# Tuning a nanobody against a Plexin-A4 IPT/TIG domain

The target, an IPT/TIG domain of mouse Plexin-A4: PRITEIIPVTGPREGGTKVTIRGENLGLEFRDIASHVKVAGVECSPLVDGYIPAEQIVCEMGEAKPSQHAGFVEICVAVCRPEFMARSSQLYYFM

The starting nanobody: QVQLQESGGGLVQAGSSLRLACAATGSSVSRLPMGWYRQAPGKQRGMVAIIPTDGTTIYADSVKGRFTISRDNAKNTVYLQMNSLKPEDTATYYCHALEIEEDYDGEELYHYWGQGTQVTVSS

Co-folded model of the target and the binder:
């Protein structure tokens, strides 16, 4: 799997931001990606209505802890092993 | 491995300008994502301005149009030009840098902070 773009790249620490993750080979069905989507170390809950097989994940950000400031998007497709994981090149920043 | 030293803070009147500097030393990486954060008493540390490695700048809404972040790669120094200062800008300003480990397993981010420099804006 490969992440090509994340939108947006900032959001409030309280969460609630819907983050769109675009890429290649992002699973064949929603359950392939539903167990592990993290943004800057914070759980981002995938939304079935925003999922496009192979191409797109939309998730809703949880609340950031005071120690969390920025980080990559990380996903697992089916299993969390190196060959089935993807990390964004862009950083996400908490306001 | 990375040390950050802030300078340029002080006490100024509203409407004044200040320029903060953050010098980075000890890094084996020529350019790190860097930025400025601030924290007022009783509040969480919040983002002010970010300059990633590609030079694209990101600002908090409250400082857009007044603050400018820039980088001098030859000096490994990041600056924050703060214009039209308001009492609400009063805070300790911290320089921040990210060091990224290249291991695919190791999505390891190392966060480095300076000691902070105080900016106080009187009305």
């Amino acid at each position: 799997p490969r992440i090509t773009e994340i939108i947006p790249v900032t959001g409030p620490r309280e969460g609630g931001t819907k983050v769109t993750i675009r890429g290649e080979n992002l699973g064949l069905e929603f359950r392939d990606i539903a167990s592990h989507v993290k943004v800057a170390g914070v759980e981002c809950s995938p939304l079935v209505d925003g999922y496009i097989p192979a191409e797109q994940i939309v998730c809703e950000m949880g609340e950031a802890k005071p120690s969390q400031h920025a980080g990559f998007v990380e996903i697992c497709v089916a299993v969390c092993r190196p060959e089935f994981m993807a990390r964004s090149s862009q950083l996400y920043y908490f306001m | 491995q990375v040390q950050l030293q802030e300078s340029g803070g002080g006490l100024v009147q509203a409407g004044s300008s200040l320029r903060l500097a953050c010098a980075a030393t000890g890094s084996s990486v020529s350019r790190l994502p860097m930025g400025w954060y601030r924290q007022a008493p009783g509040k969480q540390r919040g983002m002010v301005a970010i300059i990633p490695t590609d030079g694209t700048t990101i600002y908090a809404d409250s400082v857009k149009g007044r603050f400018t972040i820039s980088r001098d790669n030859a000096k490994n120094t990041v600056y924050l030009q703060m214009n039209s200062l308001k009492p609400e800008d009063t805070a300790t300003y911290y320089c921040h840098a990210l060091e990224i480990e290249e291991d695919y397993d190791g999505e390891e981010l190392y966060h480095y902070w300076g000691q902070g420099t105080q900016v106080t804006v009187s009305s």

Residues are numbered sequentially along each chain, not by an antibody scheme. Every structure and binding outcome here was computed rather than measured.

The site was mostly loops. Target Y93 met the binder's I50 and I58 in CDR2, target L91 met P33 and L98, and target F72 met I100 and L109 in CDR3. The binder's framework rested on target H69 and M95, while its E107 lay near target E74 and R87. Each design was built on, and compared with, the best so far, called the reference.

## CDR3 and the patch around target Y93

With D105L in place, the binder was predicted to bind about as well as the start. This CDR3 aspartate had no steady contact, and leucine reached target P82. The extra nonpolar contact apparently counted for little, and the mutation was dropped.

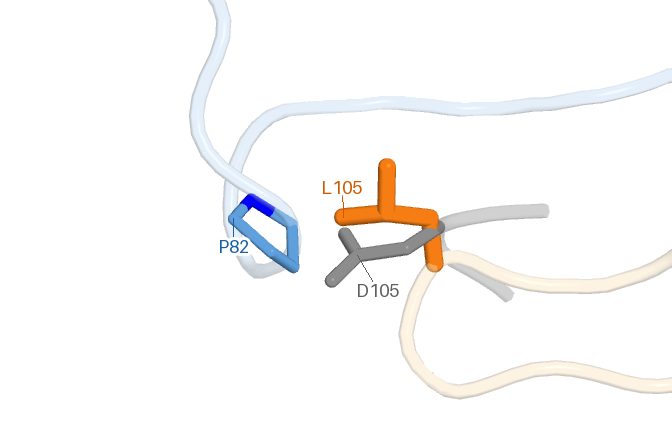
D105L beside target P82, with the old side chain gray, the new one orange and target residues blue. Only one of the repeated predictions is pictured each time, with dashes for its possible hydrogen bonds; the text counts only contacts that most of the models share.

By the model's reckoning, I50P/I100T was a stronger binder, and it became the reference. Proline kept position 50 against target Y93, which the binder's M47 and P52 now also touched. Threonine 100 met target R87 instead of F72. Closer packing around the tyrosine ring may have helped, but neither mutation was tested alone.

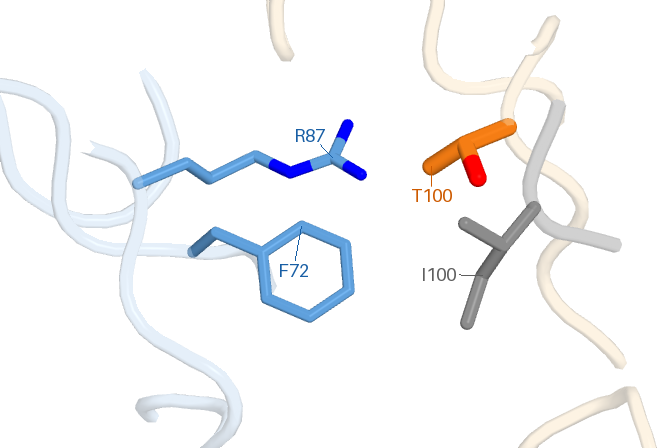
I100T with target F72 and R87.

P52A/L109I was expected to lower affinity. Alanine only grazed target Y93, where proline had packed, and isoleucine made just glancing contact with target G71 and F72. Both patches loosened, so either could have been responsible.

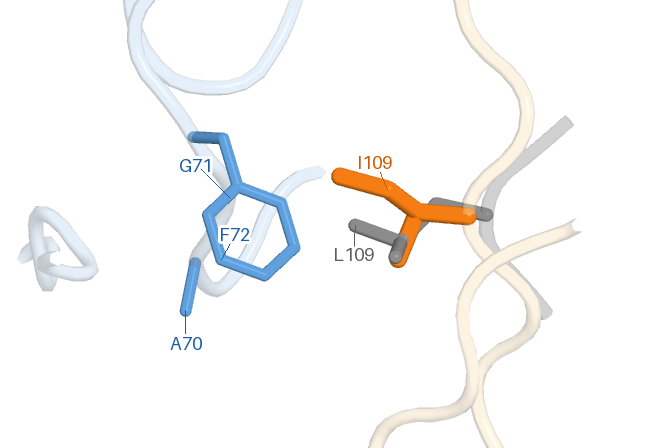
L109I with target A70, G71 and F72.

For predicted binding, I58V was harmful. One carbon shorter, valine merely brushed target V9, T10 and Y93. The binder's I51 and T53 found new contacts, but P33 left target L91 and P52 left target Y93. Isoleucine's reach probably helped seat this whole face.

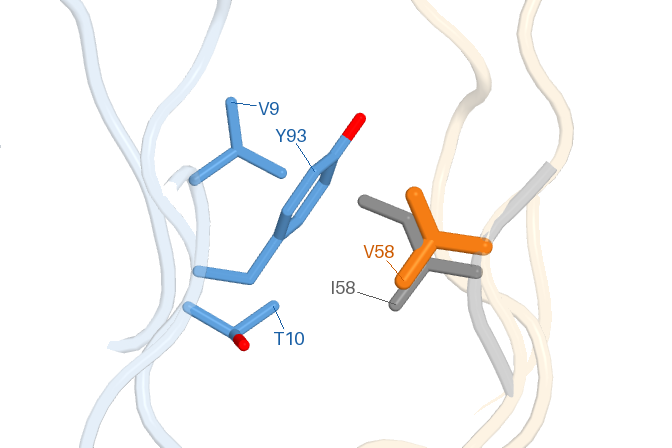
I58V with target V9, T10 and Y93.

## CDR3 and its neighbouring loops

Next to the reference, L98G/E107G was predicted to bind better, and both mutations were kept. Position 98 gave up its packing on target L91. Position 107, whose glutamate had barely reached target E74, now made a backbone-to-backbone hydrogen bond with target F72. The binder's G106 made another with target G41, and E108 and L109 gained packing. Shedding side chains plausibly let CDR3 lie close enough to use its main chain.

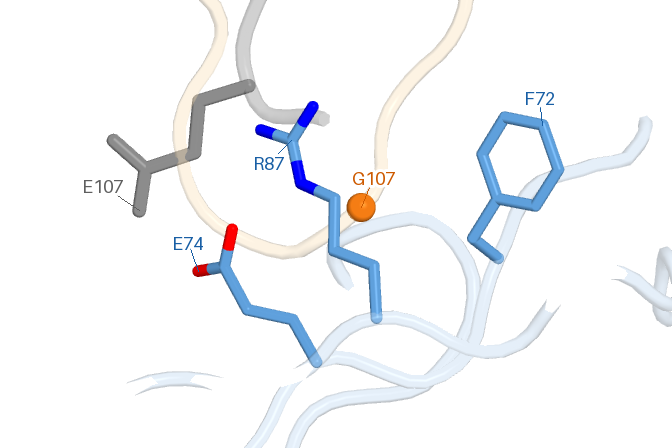
E107G with target F72, E74 and R87, the old binder laid onto the new pose.

With P33R/D105Y, the modelled binding was far worse, and no reliable complex emerged. P33 in CDR1 had rested on target L91, and D105 had sat near the like-charged target E74. Both replacements were bulky and may have crowded the interface, though there were no contacts to confirm it.

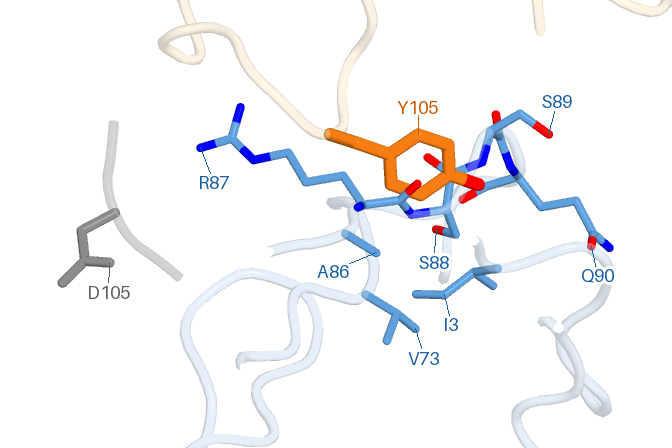
D105Y laid onto the earlier pose, near target residues including V73, A86 and R87.

By the model's reckoning, L109R was a far weaker binder, again without a trustworthy pose. Leucine had nestled against target A70, G71, F72 and L91. A long, charged side chain was probably a poor match for that nonpolar surface.

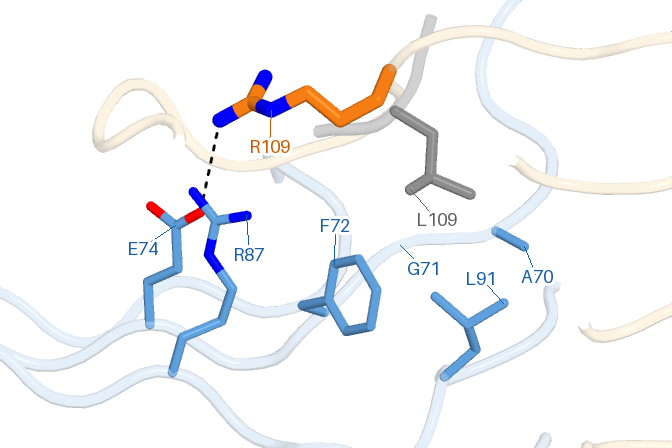
L109R with target A70, G71, F72, E74, R87 and L91.

P52L/G107I was expected to cut affinity sharply. The model could not place the binder confidently, leaving no sign of the former P52 packing on target Y93 or the G107 bond to target F72. A branched side chain might obstruct so close a backbone approach, but this pair could not establish that.

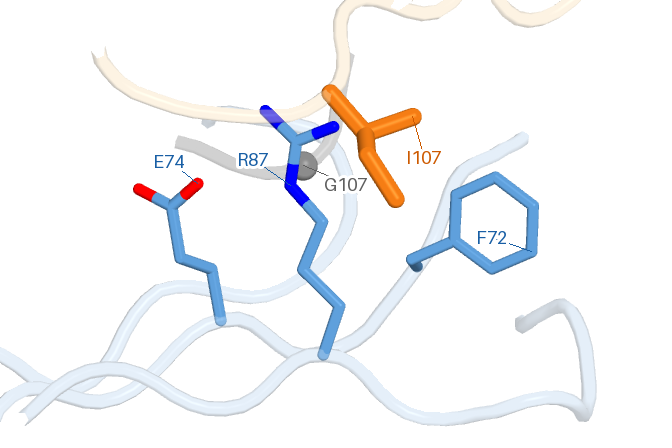
G107I laid onto the earlier pose, with target F72, E74 and R87.

For predicted binding, P52D/L109Q was very harmful. Aspartate traded packing on target Y93 for a hydrogen bond to the backbone of target L91. Glutamine still touched target G71 and F72 but not A70 or L91, and the binder's G106 lost its bond to target G41. Two nonpolar contacts had turned polar, apparently without enough compensation.

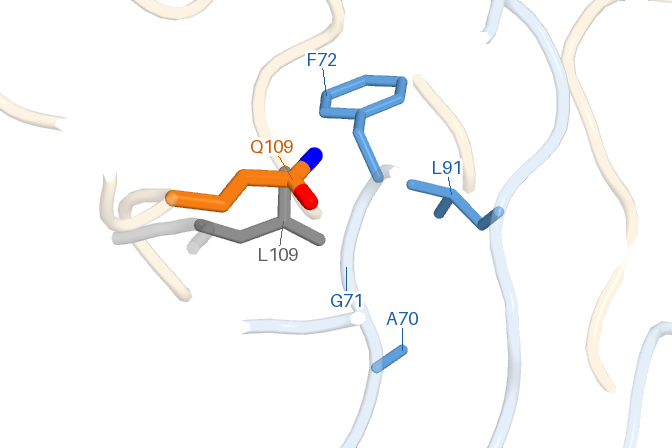
L109Q with target A70, G71, F72 and L91.

## From target H69 to E74, and CDR2

Compared with the reference, H111F was predicted to bind better, and it took over that role. Histidine, late in CDR3, had packed on target H69, and phenylalanine covered A70 as well. The binder's L109 gained a backbone hydrogen bond with target A70, while E108 shifted from target G41 to A40 and Q68. The larger, less polar ring seemed to settle CDR3 against this loop.

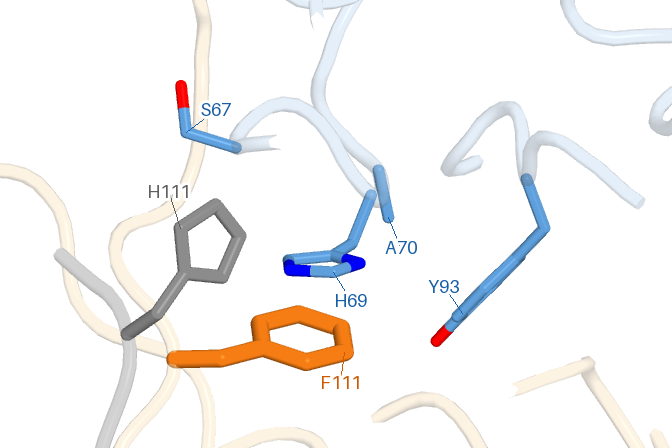
H111F with target S67, H69, A70 and Y93.

With D105E/G107E in place, the computed binding was far worse. E105 had no steady contact, and E107 only skimmed target E74 and R87 instead of bonding to F72. The binder's G106 also lost its hydrogen bonds to target G41 and E74, suggesting that the loop had been displaced.

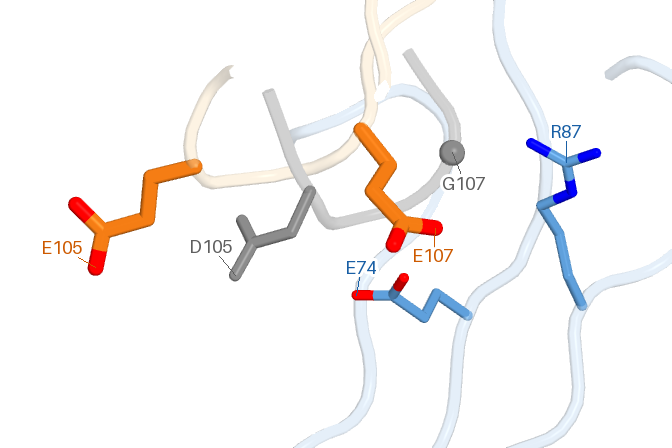
D105E/G107E with target E74 and R87, the old binder laid onto the new pose.

P50I/G107E, which restored two starting residues, was a far weaker binder by the model's reckoning. P50 had packed on target Y93 and G107 had bonded to target F72, but the variant had no dependable pose. Glutamate 107 was common to this design and the previous one, making it the likelier culprit.

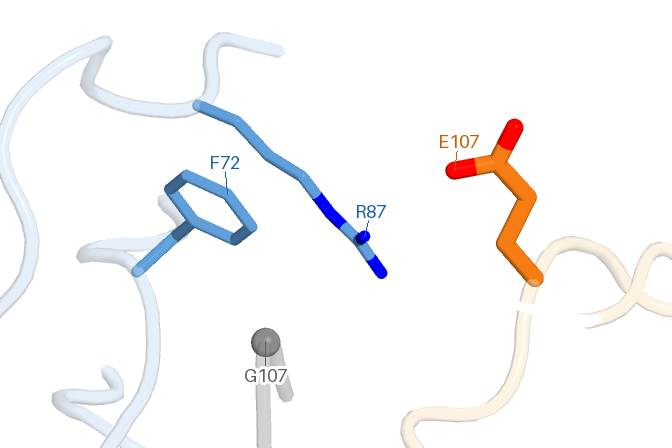
G107E laid onto the earlier pose, with target F72 and R87.

P52N was expected to leave affinity about level, so the reference stayed. Asparagine packed on target L91 rather than Y93. Position 52 could evidently accept a neutral polar side chain.

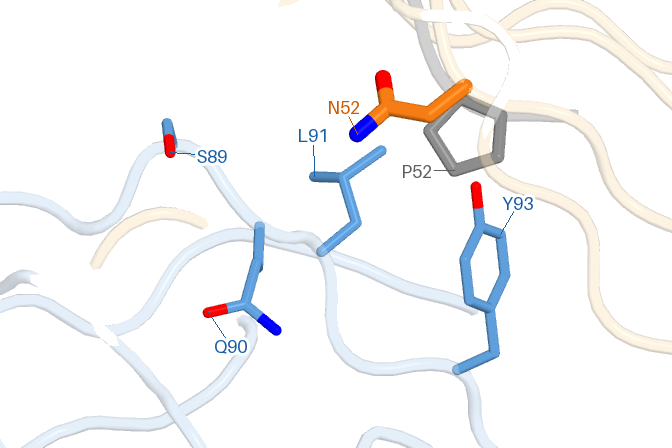
P52N with target S89, Q90, L91 and Y93.

For predicted binding, G107D alone was severely harmful. Aspartate lost the bond to target F72 and only brushed target A40 and G41, while both G106 hydrogen bonds disappeared. The binder's E101 and Y104 moved onto target F72, but this rearrangement apparently could not replace the backbone pairing.

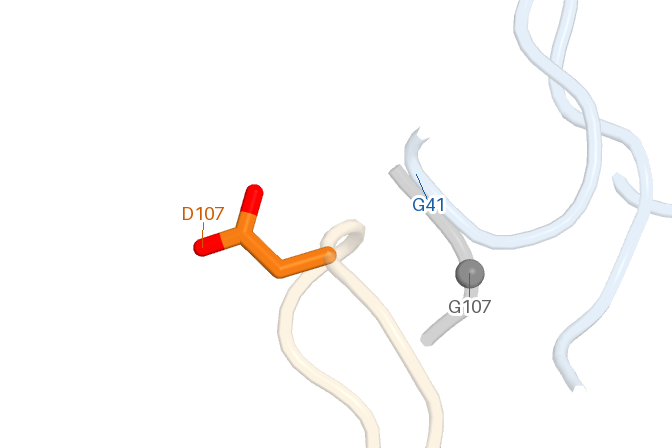
G107D with target G41, the old binder laid onto the new pose.

## CDR3 positions 107 to 109, and position 52

Next to the reference, E108A was predicted to bind about equally well, and it was not kept. Glutamate had packed on target A40 and Q68 and hydrogen-bonded to the latter. Alanine touched its surroundings only lightly, and the G106 bond to target E74 went too. Those interactions seemed dispensable.

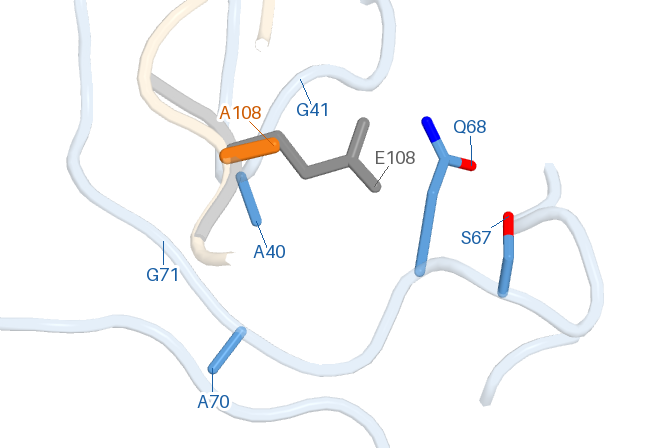
E108A with target A40, G41, S67, Q68, A70 and G71.

With L109V, the binder was predicted to bind better, giving a new reference. Valine kept the backbone bond to target A70 and packed on G71 and F72, whereas leucine had packed on A70, G71 and L91. The binder's D103 also formed a salt bridge with target R87. A compact nonpolar residue may have let the loop sit more snugly, although the contacts did not explain why isoleucine, in its earlier pairing, had fitted loosely.

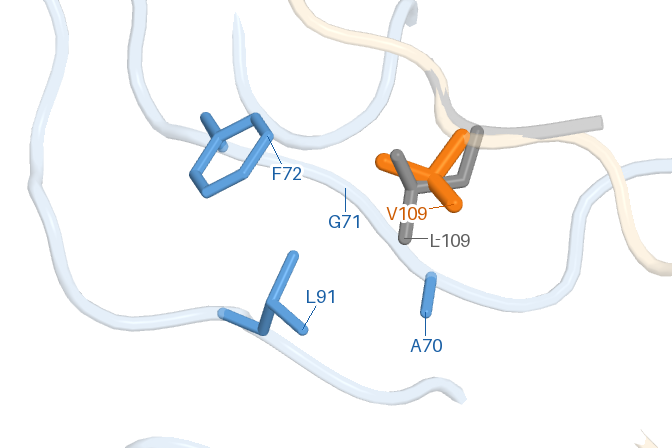
L109V with target A70, G71, F72 and L91.

By the model's reckoning, P52M was about as good as the reference, which stayed unchanged. Methionine packed on target Y93 as proline had. The binder's Y37 gained a hydrogen bond to the backbone of target F94 and I58 reached target V9, while M47 left target T10, seemingly an even trade.

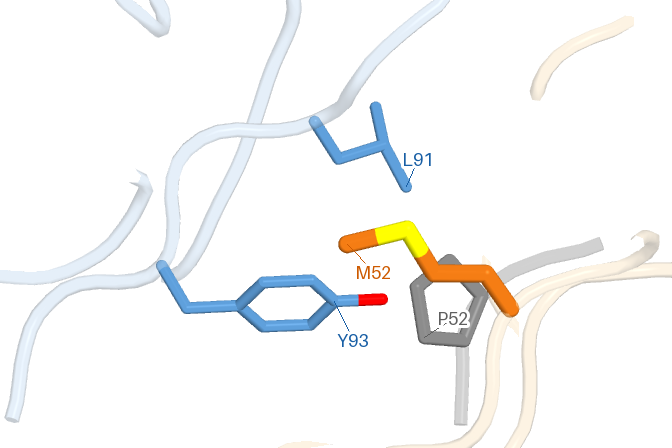
P52M with target L91 and Y93.

G107Q was expected to reduce affinity greatly. Glutamine retained the backbone bond to target F72 and added packing on K38 and F72. However, the binder lost the G106 bond to target G41 and the D103 salt bridge to target R87. Even an uncharged side chain here appeared to disturb its neighbours.

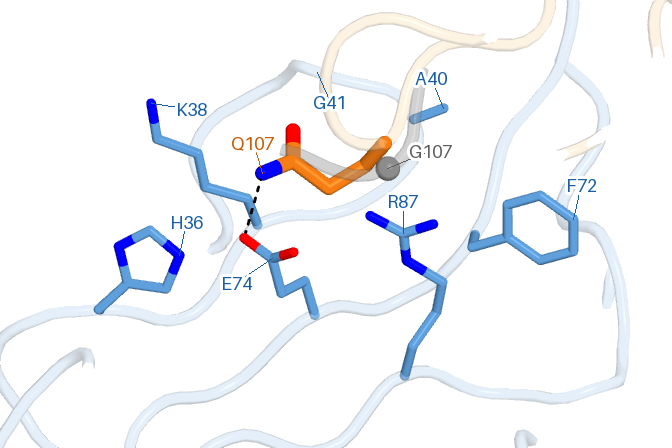
G107Q with target residues including K38, G41, F72 and R87.

## What the target wants

The best design carried I50P/L98G/I100T/E107G/L109V/H111F. It had a confidently modelled interface and was predicted to bind far better than the start.

Its sequence: QVQLQESGGGLVQAGSSLRLACAATGSSVSRLPMGWYRQAPGKQRGMVAPIPTDGTTIYADSVKGRFTISRDNAKNTVYLQMNSLKPEDTATYYCHAGETEEDYDGGEVYFYWGQGTQVTVSS

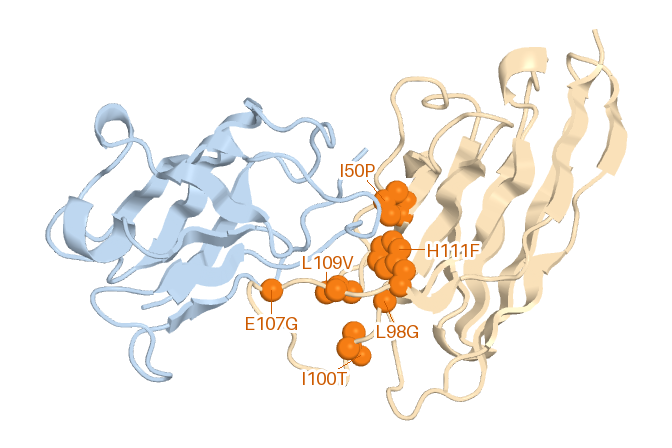
The final complex, with the target pale blue, the binder pale orange and side chains that differ from the start as orange spheres.

The predictions favor a CDR3 that binds through its backbone, pairing G106 with target G41, G107 with target F72 and V109 with target A70. Position 107 should stay glycine, since every design that replaced it fared far worse. Position 109 suits a small nonpolar side chain, with arginine and probably glutamine best avoided. Phenylalanine at 111 covers target H69, A70 and Y93, and aspartate at 103 can pair with target R87.

Across the site, the models favor nonpolar packing on target Y93 from P50 and I58, the latter not shortened to valine. P33 on target L91, M47 on target M95 and W113 on target H69 complete the surface, though their individual contributions were not isolated. There is more freedom at 52, 105 and 108, where single substitutions made little predicted difference.